# A nanobody against an archaeal DUF424 protein

A lysine stands out at this site, its positive charge set on a helix right beside a pair of aromatic rings. It belongs to the target, a DUF424 domain-containing protein from Archaea, and the binder is a nanobody of 125 residues. Every structure here is computed, and every verdict on binding comes from calculation rather than experiment.

Target sequence: MSWFFIKLHTSPNGVVLAVCDAELLGKTIEAEDGLKLEVSEKFYGGEKVDEEELIRLLSEASFSNLLGEKAVKIAIDNGFAHPNSVISFGGVPHLIIMHL

Starting nanobody: QVQLQESGGGLVQAGGSLRLSCAASGGTFLIYIMGWFRQAPGKEREFVAASNLDDGSTYYADSVRGRFTISRDNAKNTVYLEMNSLKPEDTAVYYCAATALPYDGRITERTAHFWGQGTQVTVSS

Residues are numbered sequentially along each chain, not by an antibody scheme. Each design makes one substitution in the template, the best nanobody so far, and is compared with it. CDR1, CDR2 and CDR3 are the nanobody's variable loops.

## CDR3 and the target's strands

Q: What does H113D do in CDR3?

A: Predicted binding is reduced. The binder's His113 packs against the target's Ile96, whereas with aspartate the nanobody finds no reliable placement. A carboxylate is costly to pull out of water, and a hydrocarbon neighbour probably offers little in return.

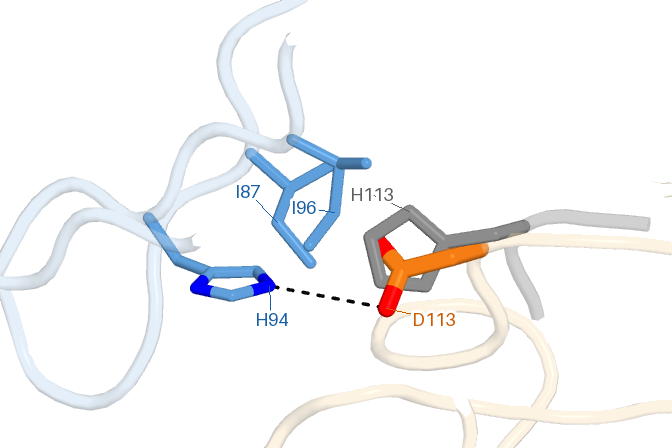
H113D near the target's Ile87, His94 and Ile96, with the old side chain gray, the new one orange and target residues blue. These views use one predicted model apiece and draw its polar contacts as dashes; only those that persist from model to model count as bonds in the text.

Q: How does Y103D, in the same loop, fare?

A: It ranks lower. The binder's Tyr103 lies against the target's Leu35, Leu37 and Phe89, a greasy patch suited to a broad ring. Aspartate is short and charged, and no dependable complex emerges.

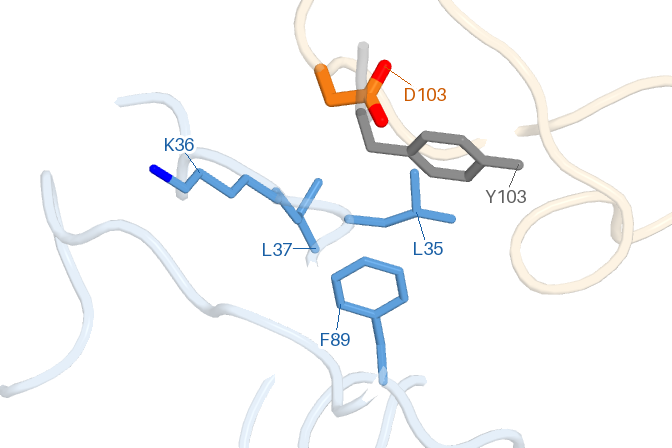
Y103D beside the target's Leu35, Leu37 and Phe89.

Q: What follows from L101K, also in CDR3?

A: A predicted loss. The binder's Leu101 rests on the target's Ile87 and His94, but with lysine the binding geometry is uncertain. Trading a branched hydrocarbon for a flexible, charged chain may spoil that packing.

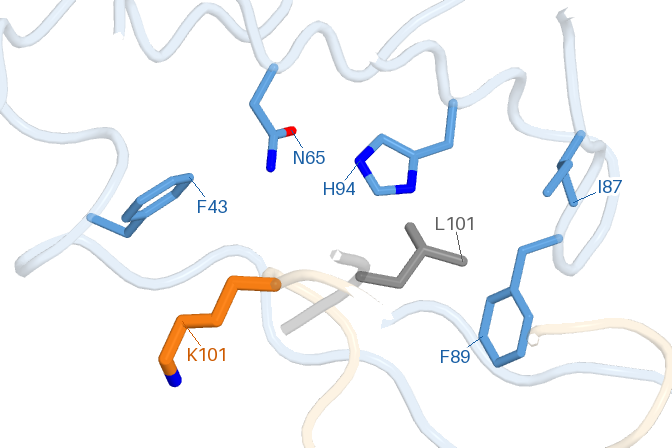
L101K with the target's Ile87, Phe89 and His94.

## Position 27 and the middle of CDR3

Q: What happens when G27N adds a side chain in CDR1?

A: Predicted binding is unchanged, and the template stays. The binder's Gly27 has no steady target contact, while asparagine reaches the target's Phe63. An added contact need not bring an advantage.

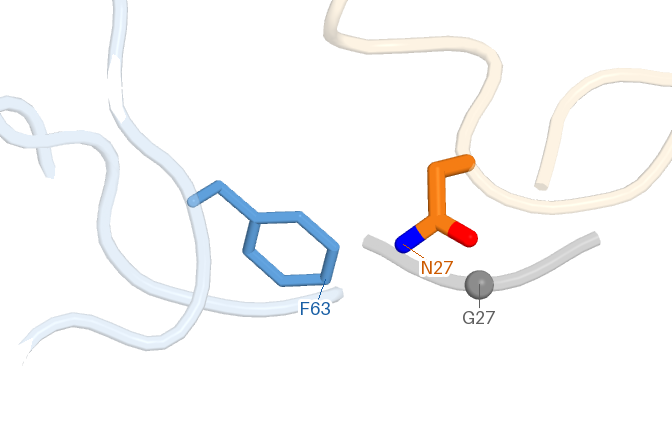
G27N next to the target's Phe63.

Q: Where does Y103K rank?

A: Below the template. The tyrosine's packing on the target's Leu35, Leu37 and Phe89 gives way to an unresolved pose. Both charges rank lower here, which suggests that the nonpolar ring matters more than the sign of its replacement.

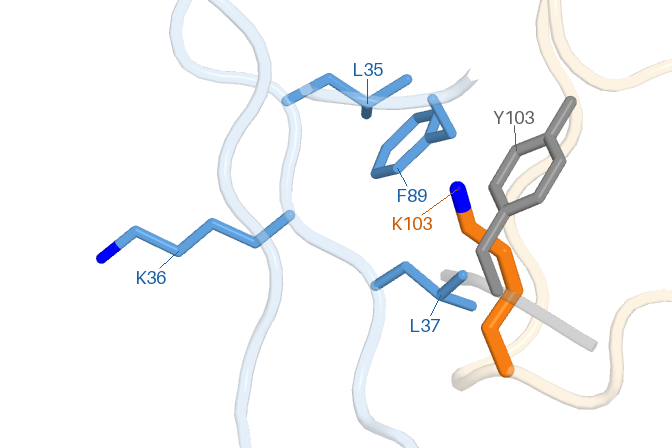
Y103K beside the target's Leu35, Lys36, Leu37 and Phe89.

Q: What about D104E, which lengthens an acidic side chain in CDR3?

A: It is predicted to be deleterious. The binder's Asp104 only grazes the target's Leu35 and Lys36, yet the glutamate design cannot be placed with confidence. Such faint contacts do not explain the loss.

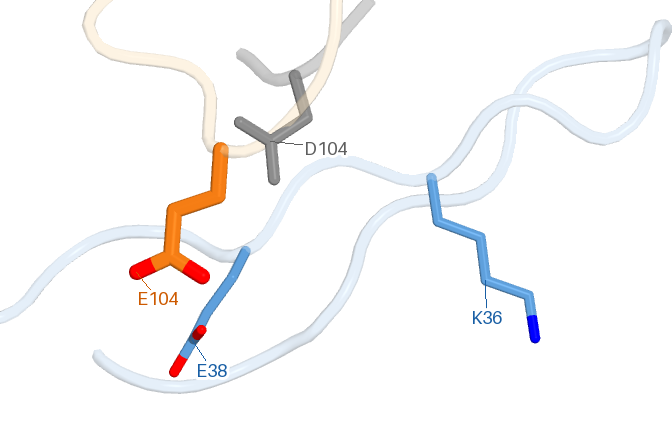
D104E near the target's Lys36 and Glu38.

## Tyr32 in CDR1 and Leu101 in CDR3

Q: What is the effect of Y32T?

A: The design ranks lower. The binder's Tyr32 meets Phe43, one of the rings on the target's helix. Threonine keeps a hydroxyl but probably lacks the reach and flat face for this pairing, and the pose becomes doubtful.

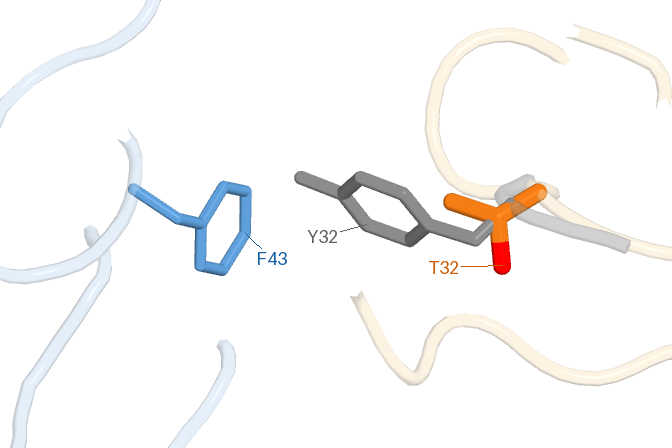
Y32T opposite the target's Phe43.

Q: How does the uncharged L101Q compare with the template?

A: Predicted binding is reduced. Leucine's fit against the target's Ile87 and His94 is replaced by no clear arrangement. Glutamine is polar but neutral, so charge alone is unlikely to explain this position's sensitivity.

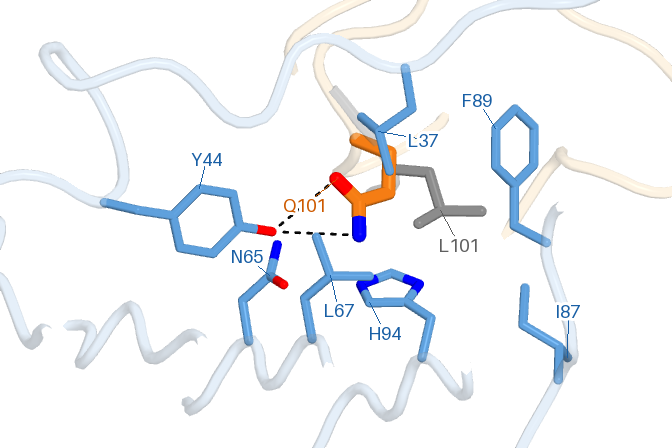
L101Q among the target's Asn65, Ile87, Phe89 and His94.

Q: And L101Y, which puts a large ring there?

A: This is a predicted loss. Tyrosine offers plenty of nonpolar surface, yet the model settles on no convincing complex. The space by the target's Ile87 and His94 may suit leucine's shape as well as its greasiness.

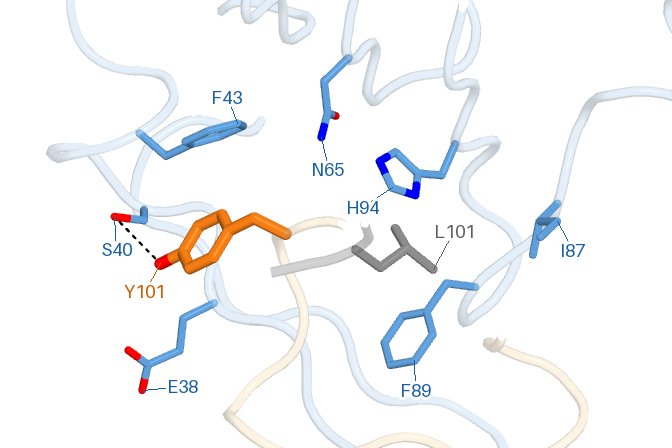
L101Y with the target's Phe43, Ile87, Phe89 and His94.

Q: What does the smaller ring of L101H do?

A: It also ranks below the template. Histidine is flat and polar, and leucine's contacts with the target's Ile87 and His94 have no trustworthy counterpart. Taken together, these designs suggest that a compact aliphatic side chain fits best.

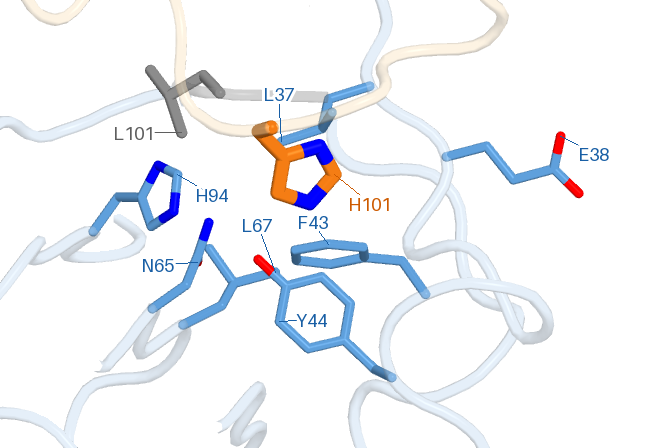
L101H near the target's Leu37, Phe43, Tyr44 and His94.

Q: How does Y32V turn out?

A: The substitution is predicted to be deleterious. Valine is hydrophobic but much shorter than the tyrosine that touches the target's Phe43, and the nanobody's position is left uncertain. Greasiness alone appears insufficient.

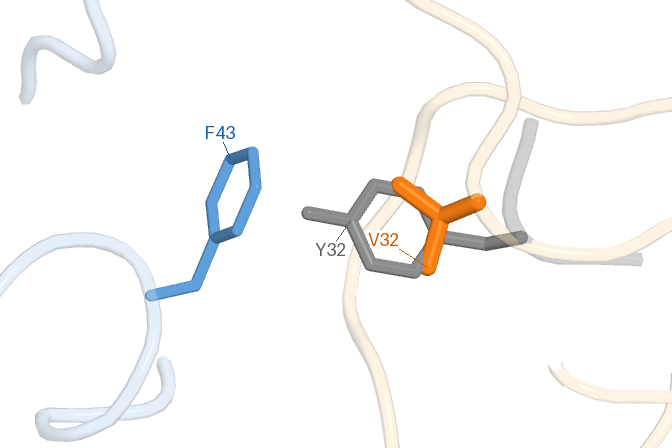
Y32V opposite the target's Phe43.

Q: What if Y32G removes that side chain entirely?

A: Predicted binding drops. Glycine has no side chain to offer the target's Phe43, and no firm pose results. Like threonine and valine, it lacks the ring, which is the likeliest common cause.

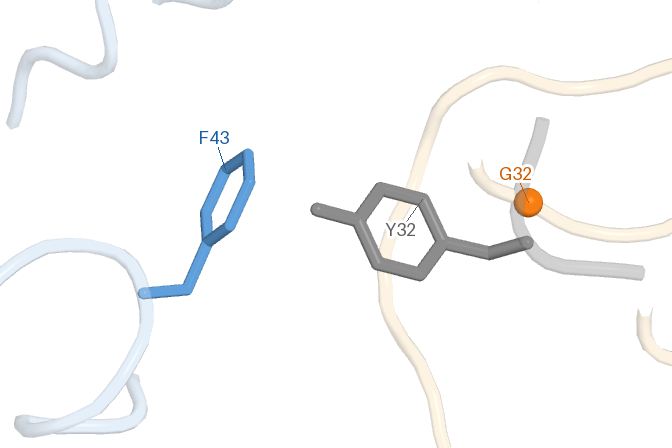
Y32G opposite the target's Phe43.

## Along the CDR3 loop

Q: What comes of A100E?

A: The design ranks lower. The binder's Ala100 hydrogen-bonds through its backbone to the target's Asn65 and packs on Ile96, while the glutamate version has no credible placement. So close an approach probably leaves little room for a long, charged side chain.

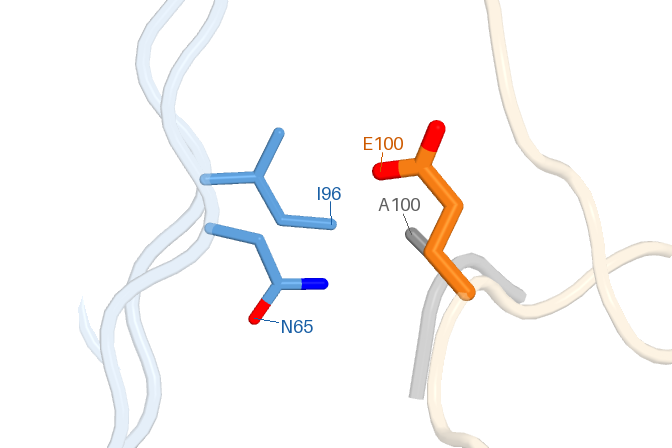
A100E beside the target's Asn65 and Ile96.

Q: How does T111Y fare?

A: Predicted binding is improved, and this design becomes the template. The binder's Thr111 touches the target's Phe89; tyrosine keeps that contact and extends to Ala31 and Leu35. The ring plausibly covers more of the hydrophobic patch that the binder's Tyr103 also uses. In CDR1, the binder's Phe29 picks up a contact with the target's Val15.

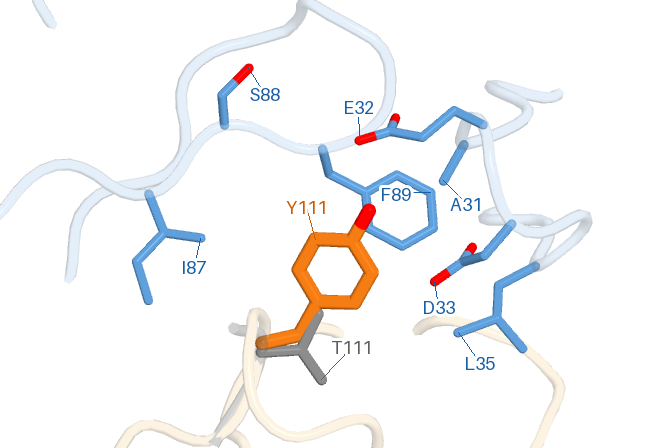
T111Y with the target's Ala31, Leu35 and Phe89.

Q: With Tyr111 in place, what does P102E do?

A: It brings a predicted loss. The binder's Pro102 packs on the target's Leu37 and Tyr44, whereas glutamate merely brushes Leu37 and Glu38. The binder's Phe29 also loses the target's Val15, and its Tyr111 loses Ala31. Proline probably supplies both nonpolar surface and loop stiffness, and an acid near the target's Glu38 may be repelled.

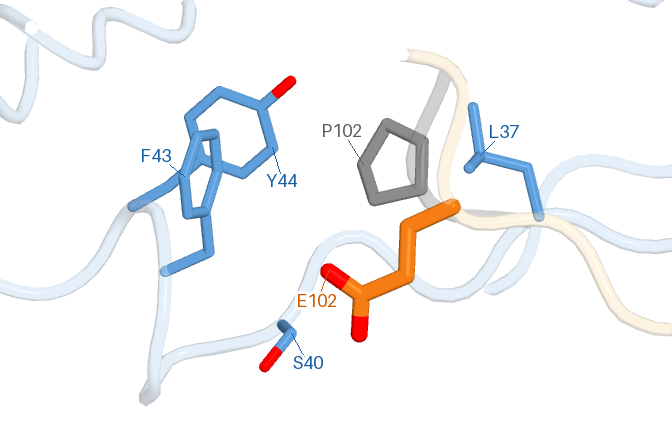
P102E near the target's Leu37, Phe43 and Tyr44.

Q: What is the result of Y103G?

A: It ranks far lower. With the ring gone from the target's Leu35, Leu37 and Phe89, no well-defined complex is predicted. Glycine adds no charge, so the missing packing is the simplest explanation shared with the aspartate and lysine designs. Extra backbone flexibility may deepen the loss.

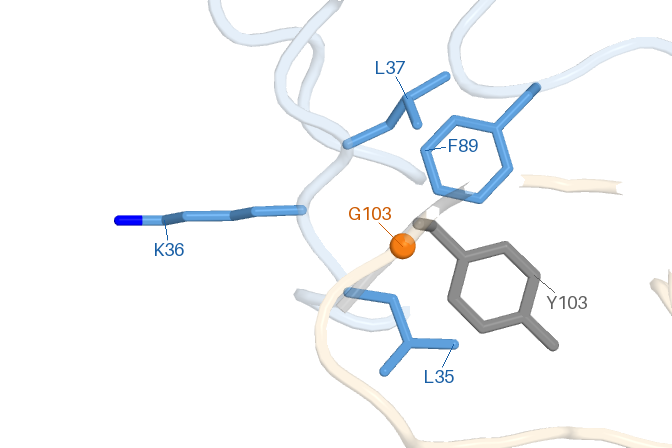
Y103G beside the target's Leu35, Leu37 and Phe89.

## CDR1 and position 104

Q: What happens with the bulky G27W?

A: Predicted binding is reduced. In this template the binder's Gly27 just skims the target's Phe63, while tryptophan packs on Asn13, Ser62 and Phe63. However, the binder's Phe29 loses the target's Gly14 and Val15, and its Pro102 loses Tyr44. A position that tolerates asparagine may fit tryptophan only by shifting the nanobody.

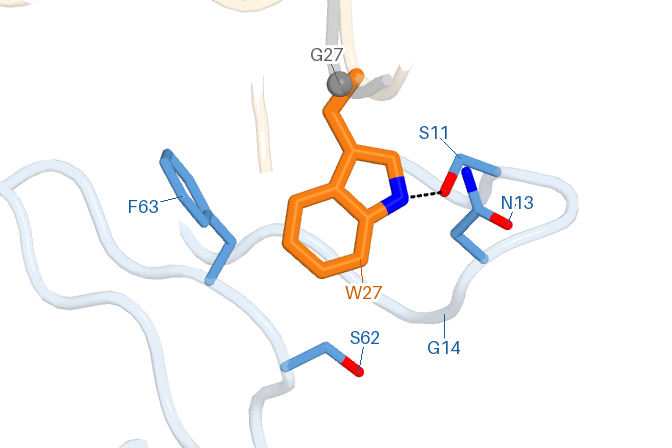
G27W, with the old binder laid onto the new pose, near the target's Asn13, Ser62 and Phe63.

Q: Where does D104Y rank?

A: It ranks higher and joins T111Y in the template. Here the binder's Asp104 has a backbone-to-backbone hydrogen bond with the target's Lys36, whereas tyrosine makes only glancing contact with Leu35 and Lys36. The binder's Phe114 gains packing on the target's Ile96, while its Phe29 loses Asn13, Gly14 and Val15. As with glutamate at position 104, the local contacts leave the outcome unexplained.

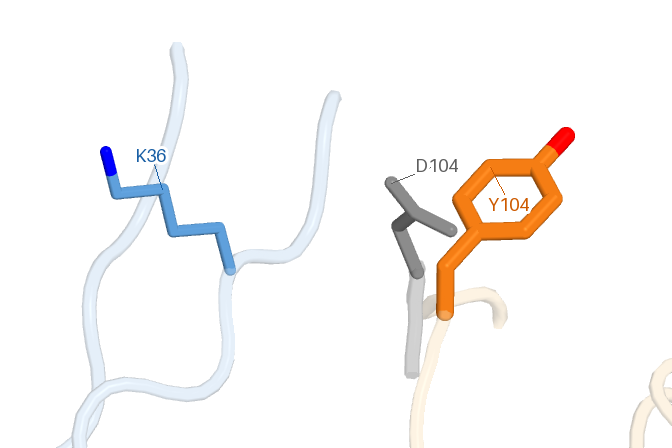
D104Y next to the target's Lys36.

Q: What does F29A do in CDR1?

A: It gives a large predicted gain and is carried forward. The binder's Phe29 now hardly reaches the target's Val16, while alanine packs on Asn13, Gly14 and Phe63. The binder's framework residue Asn77 gains a hydrogen bond to the target's Asn13. Packing of the binder's Tyr32 on the target's Phe43 returns, as does that of Tyr111 on Ala31. Removing a poorly engaged ring probably lets the loop sit closer.

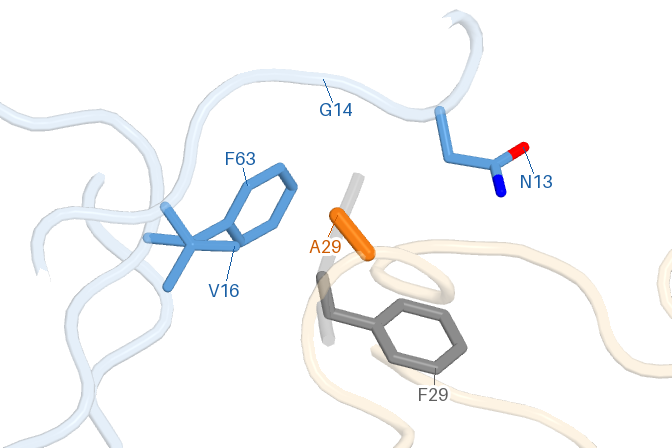
F29A with the target's Asn13, Gly14, Val16 and Phe63.

## The whole interface

The best design combines T111Y, D104Y and F29A. It ranks far higher than the starting nanobody, and its interface is predicted with confidence.

Final nanobody: QVQLQESGGGLVQAGGSLRLSCAASGGTALIYIMGWFRQAPGKEREFVAASNLDDGSTYYADSVRGRFTISRDNAKNTVYLEMNSLKPEDTAVYYCAATALPYYGRITERYAHFWGQGTQVTVSS

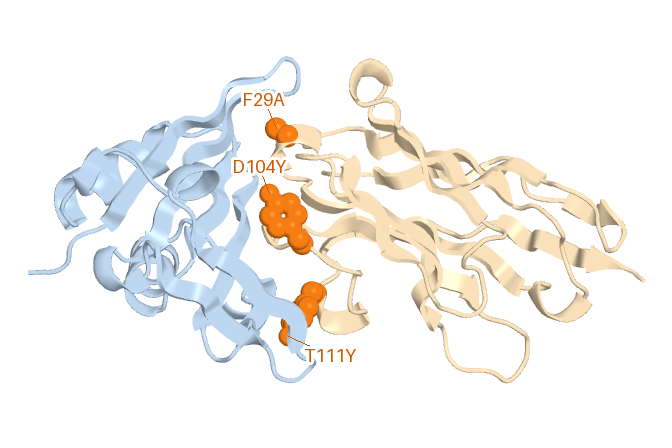
The final complex, with the target pale blue, the binder pale orange and the side chains that differ from the start as orange spheres.

The predictions favor a binder that covers this target's hydrophobic strands with CDR3. Tyrosines at binder positions 103 and 111 share the target's Leu35 and Phe89. Between the target's strands and helix, the preferred residues are a small Ala100, an aliphatic Leu101 and a rigid Pro102. His113 is favored over aspartate beside the target's Ile96, and tyrosine over either acid at position 104, though for unclear reasons.

In CDR1, the predictions favor a ring at position 32 to meet the target's Phe43, alanine at 29 and a modest residue at 27. The binder's Leu30 and Phe114 add packing on the target's Ile96 and Met98. Polar links join the binder's Asp54 to the helix lysine, Lys42, its Asn77 to Asn13 and its Thr108 to Asp33, although none of these binder positions is tested by substitution.

The changes to avoid, by these predictions, are charges at binder positions 100 to 103, an acid at 113, polar or aromatic replacements for Leu101, loss of the ring at 32 or 103, and tryptophan's bulk at 27.